# Mutating a nanobody against an Hsp90 activator homologue

The target is an Activator of Hsp90 ATPase homologue 1/2-like C-terminal domain-containing protein from unclassified Chloroflexota, and the binder is a 124-residue nanobody.

Target: MAVETKVIERVITIDAPPATVFRLLTDPAQYVRWKGKLAELEPQPGGKFRVEFASTKDIAAGKYVEVIRDRRVVFTWGWEGNEMVPPGSSTVEIDLEPTGSGTRLRLVHRGLPDGAVTSHTEGWDYFLPRLVDVGAGREPREAPEAEAKR

Starting design: EVQLVESGGGLVQPGGSLRLSCAASGRISIFASMGWYRQAPGKGRELVAGISGFSGNTGYADSVKGRFTISRDNAKNTLYLQMNSLRPEDTAVYYCAFKPFSFSDDDDDEYDYWGQGTLVTVSS

All structures and binding outcomes here are computed rather than measured. Numbering is sequential along each chain, not an antibody scheme.

The nanobody sits on the target with all three binding loops. CDR1 lies against the helix carrying target Glu122 and Tyr126, CDR2 settles around target Asp58 and Trp79, and CDR3 reaches target Lys37, Phe127 and Arg130.

## Trial 1: S102A

Does S102A give better predicted affinity than the starting design has?

Result: No, about equal, so it is not kept. In CDR3, Ser102 hydrogen-bonds through its backbone to target Ser55, whereas alanine only grazes target Ala54. The pose shifts, and new CDR2 hydrogen bonds to the backbone of target Lys57 may offset lost packing.

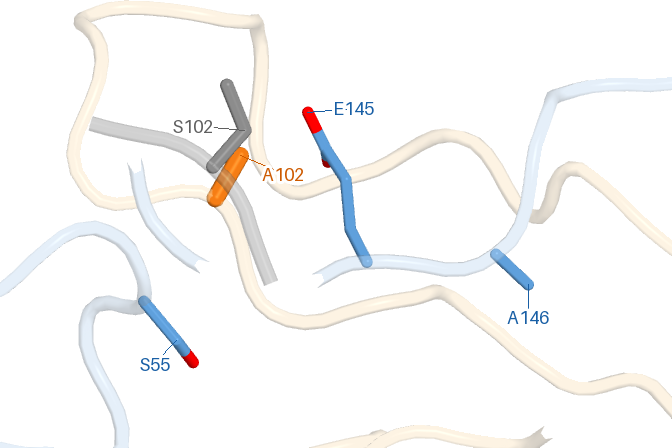
S102A near target Ser55 and Glu145, with the old side chain gray, the new one orange and target residues blue. In every panel, a dashed line is a polar contact in that particular model; a bond that most other predictions lack is treated as absent in the text.

## Trial 2: S55R

Does S55R make the nanobody bind better?

Result: No, it is predicted to bind far worse. Binder Ser55, in CDR2, hydrogen-bonds to target Asp58 and Asn82 and rests against Trp79. With arginine, no reliable pose emerges. The site probably lacks room for it, despite the attractive negative charge nearby.

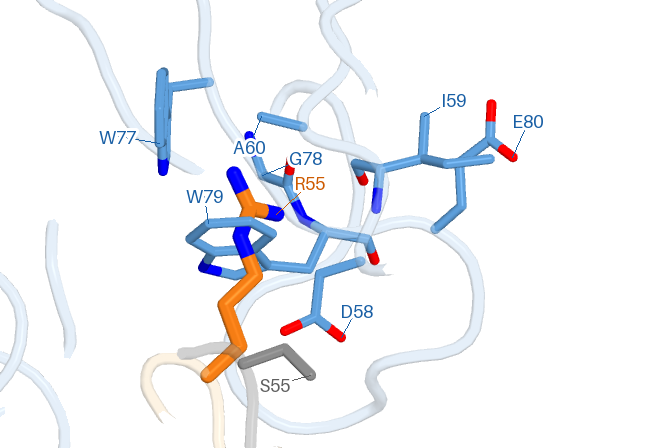
S55R overlaid on the earlier pose, by target Asp58, Trp77 and Trp79.

## Trial 3: S55K+D109Q

Does S55K+D109Q make the nanobody less effective at binding?

Result: Yes, far less effective in the prediction. The complex cannot be modelled with confidence. Asp109 in CDR3 only brushes target Lys57, so replacing the well-connected binder Ser55 with long lysine is the likelier cause, though neither mutation is tested alone.

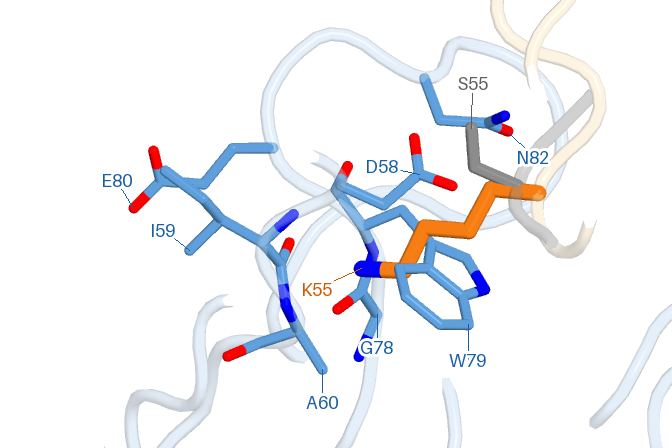
S55K overlaid on the earlier pose, by target Asp58, Trp79 and Asn82.

## Trial 4: N57D

Is binding preserved in the N57D variant?

Result: No, predicted binding is greatly reduced. Asn57 in CDR2 hydrogen-bonds to target Asn82 and the Glu80 backbone, while the variant has no dependable pose. Aspartate is similar in size, but its side chain cannot donate hydrogen bonds, and this acidic patch may repel it.

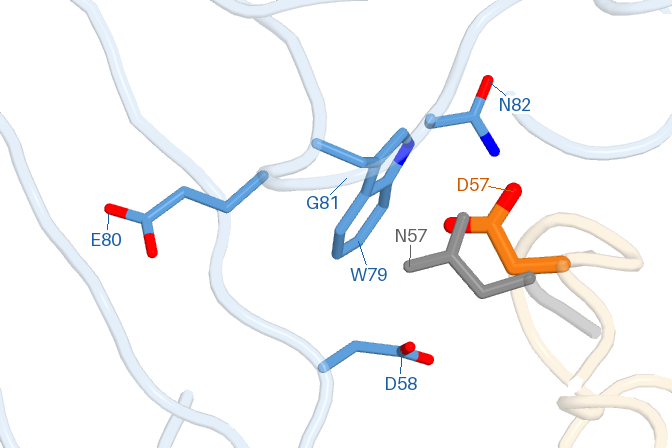
N57D overlaid on the earlier pose, by target Glu80 and Asn82.

## Trial 5: F54R

Does F54R give better affinity than the best design so far?

Result: No, far poorer predicted affinity. Phe54 in CDR2 nestles among target Phe53, Thr56, Asp58, Trp79 and Phe127. Arginine leaves the pose uncertain, plausibly because burying a charge in this largely aromatic pocket is costly.

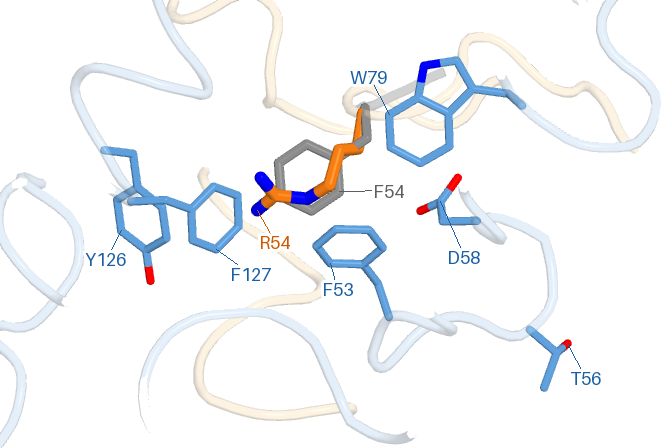
F54R among target Phe53, Trp79 and Phe127.

## Trial 6: F54G

Does F54G improve binding?

Result: No, the variant is predicted to bind worse. It cannot be placed reliably either. Glycine adds neither charge nor bulk, which suggests that the ring's packing against the target's aromatic residues matters in itself.

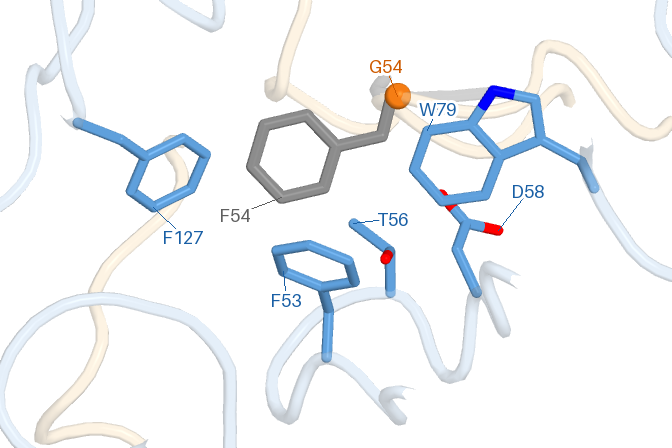
F54G among target Phe53, Asp58, Trp79 and Phe127.

## Trial 7: I30L+N57R

Does I30L+N57R weaken binding?

Result: Yes, modelled binding is far weaker. Ile30 in CDR1 normally leans on target Ser119 and Glu122, and no trustworthy pose shows where the replacements go. Losing binder Asn57's hydrogen bonds would fit the N57D outcome, but leucine's different branching may contribute.

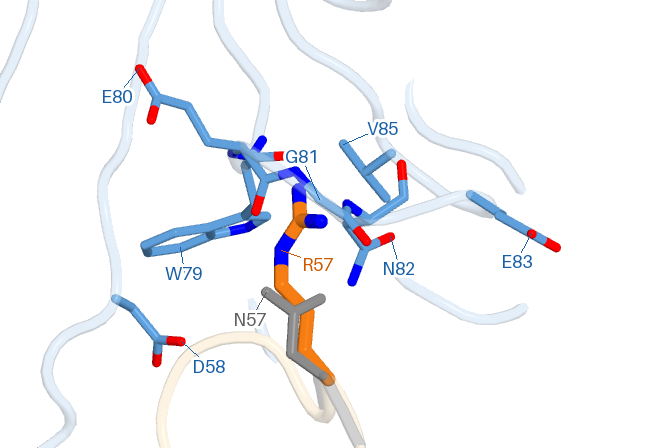
N57R overlaid on the earlier pose, by target Glu80, Asn82 and Glu83.

## Trial 8: S102A+F103D

Is binding preserved with S102A+F103D?

Result: Preserved and improved, by prediction, making this the best design so far. Phe103 in CDR3 lies against target Tyr126, Phe127 and Arg130. Aspartate gives up the aromatic packing but forms a salt bridge with the positively charged Arg130, while binder Ala102 keeps the backbone hydrogen bond to target Ser55. Since S102A alone changes little, the charge pairing probably supplies the gain.

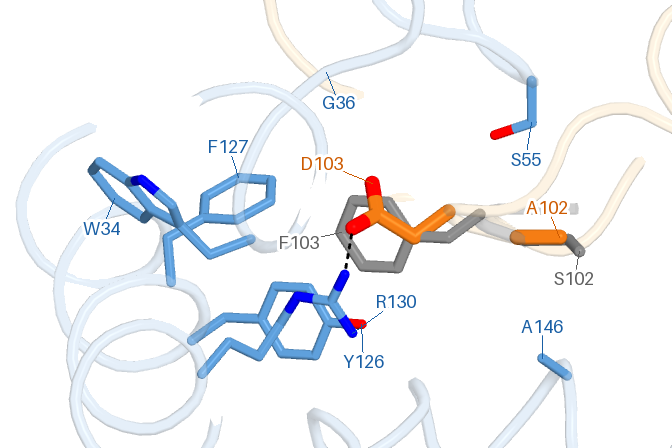
S102A+F103D near target Ser55, Tyr126, Phe127 and Arg130.

## Trial 9: S29F

Does adding S29F give better affinity?

Result: Yes, better predicted affinity, and the mutation is carried forward. Ser29 in CDR1 touches target Glu145 and hydrogen-bonds to it through its own backbone. Phenylalanine keeps the packing without that bond. Its ring may cover more surface, but the contacts do not clearly explain the gain.

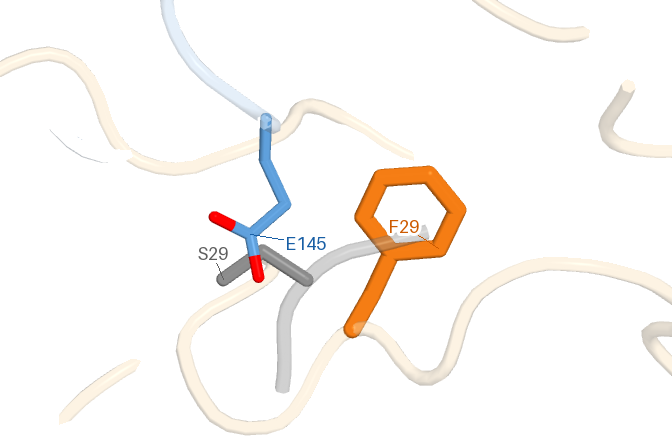
S29F beside target Glu145.

## Trial 10: G53N+P100Y

Does G53N+P100Y make the nanobody bind better?

Result: No, computed binding is worse. In CDR3, tyrosine extends proline's contact with target Glu145 to Ala143 and Ala146. However, the pose shifts, and CDR2 position 53 trades light contact with target Thr56 and Asp58 for Ser119 and Glu122. Binder Phe54 loses its packing on target Thr56 and its backbone bond to Asp58. Either larger side chain could be responsible.

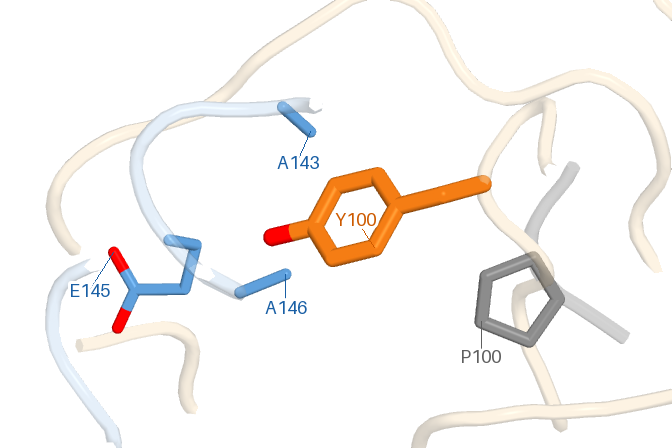
P100Y beside target Ala143, Glu145 and Ala146.

## Trial 11: I28S

Does I28S make the nanobody less effective at binding?

Result: No, it is predicted to be more effective, and I28S is kept. Ile28 in CDR1 scarcely meets target Glu145, and serine only skims Pro144, Glu145 and Ala148. Such faint contacts leave the gain unexplained, although a small polar residue may suit the interface's edge.

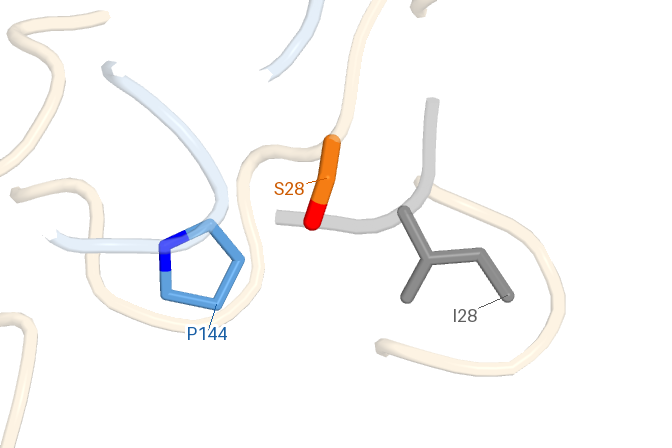
I28S near target Pro144.

## Trial 12: S55M

Is binding preserved in the S55M variant?

Result: No, predicted binding falls sharply. Methionine contacts target Trp79, Val85, Ala116 and His120, but serine's hydrogen bonds to Asp58 and Asn82 vanish. The nanobody moves, and its Ser52 and Asn57 lose hydrogen bonds too. Methionine is uncharged, so bulk and the missing hydroxyl best explain all the replacements tried here.

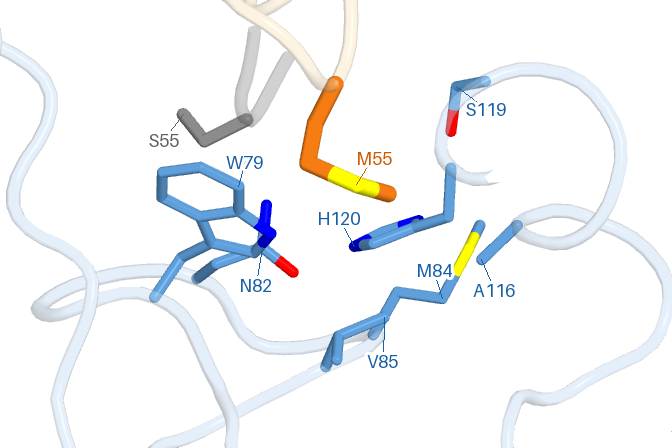
S55M among target Trp79, Val85, Ala116 and His120.

## Trial 13: G53S

Does G53S give better affinity than the best design so far?

Result: No, far poorer computed affinity. Like glycine, serine barely reaches target Asp58, but other contacts suffer. Binder Phe54 and Ser55 lose packing on target Thr56 and Asp58 respectively, and binder Ala102 loses its bond to target Ser55. CDR2 may need glycine's small size or backbone freedom, which would also fit G53N+P100Y.

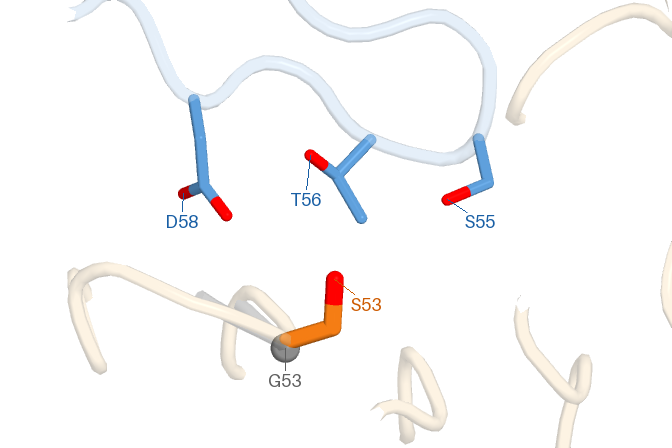
G53S near target Ser55, Thr56 and Asp58.

## Trial 14: F31V+D109G

Does F31V+D109G strengthen binding?

Result: No, predicted binding is far worse. In the best design so far, CDR1's Phe31 lies against target Glu122, Gly123, Tyr126, Pro144 and Glu145. Valine merely brushes Gly123, the pose changes, and binder Phe54 leaves target Thr56 and Asp58. Binder position 109 makes no lasting contact either way, so the lost ring is the likelier cause, though it is not tested separately.

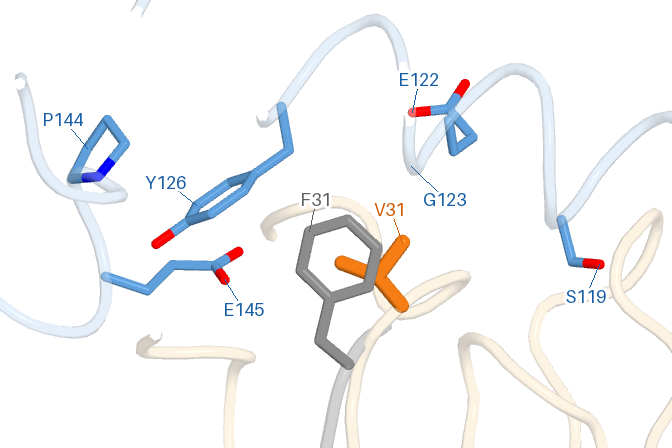
F31V among target Glu122, Gly123, Tyr126 and Pro144.

## Trial 15: S28L+D105S

Does S28L+D105S make binding less effective?

Result: Yes, less effective in the prediction. Asp105 in CDR3 forms a salt bridge with target Lys37, which neutral serine hardly touches. Binder position 28 stays peripheral, with leucine grazing target Ala146. The lost charge pair, the return of a hydrophobic residue at 28, or both may outweigh new CDR3 packing on target Ser55 and Phe127.

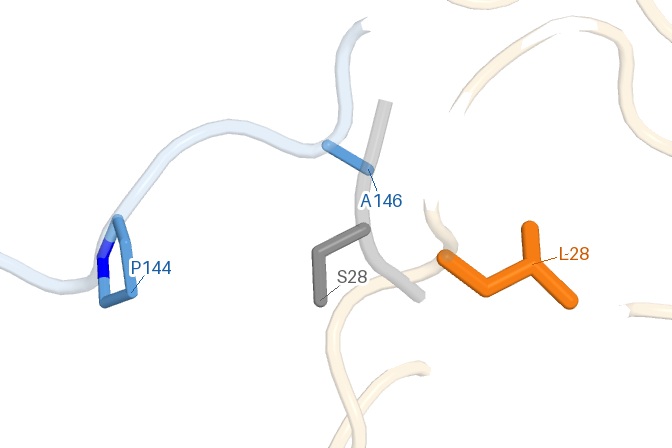
S28L near target Pro144 and Ala146.

## The final design: I28S+S29F+S102A+F103D

The best design overall comes from trial 11. It is predicted to bind far better than the start, with moderate confidence in the modelled interface.

Final design: EVQLVESGGGLVQPGGSLRLSCAASGRSFIFASMGWYRQAPGKGRELVAGISGFSGNTGYADSVKGRFTISRDNAKNTLYLQMNSLRPEDTAVYYCAFKPFADSDDDDDEYDYWGQGTLVTVSS

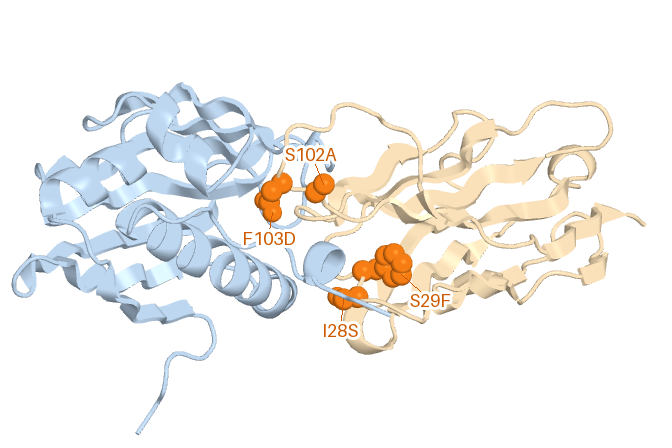
The final complex, with the target pale blue, the binder pale orange and the mutated side chains as orange spheres.

## What this target wants

The predictions favor aromatic rings at binder positions 31 and 54, one against the target's Glu122–Tyr126 stretch of helix and the other among its Phe53, Trp79 and Phe127. In the rest of CDR2, they favor glycine at 53 and compact hydrogen bonders, Ser55 and Asn57, facing target Asp58, Glu80 and Asn82.

In CDR3, they favor aspartate at 103 opposite target Arg130, and probably at 105 opposite target Lys37, while binder position 102 accepts serine or alanine. In CDR1, Ser28 and Phe29 help for less obvious reasons.

The changes to avoid, by these predictions, are long side chains at binder position 55, either charge at 57, anything added at 53, and loss of the ring at 54 or, probably, at 31.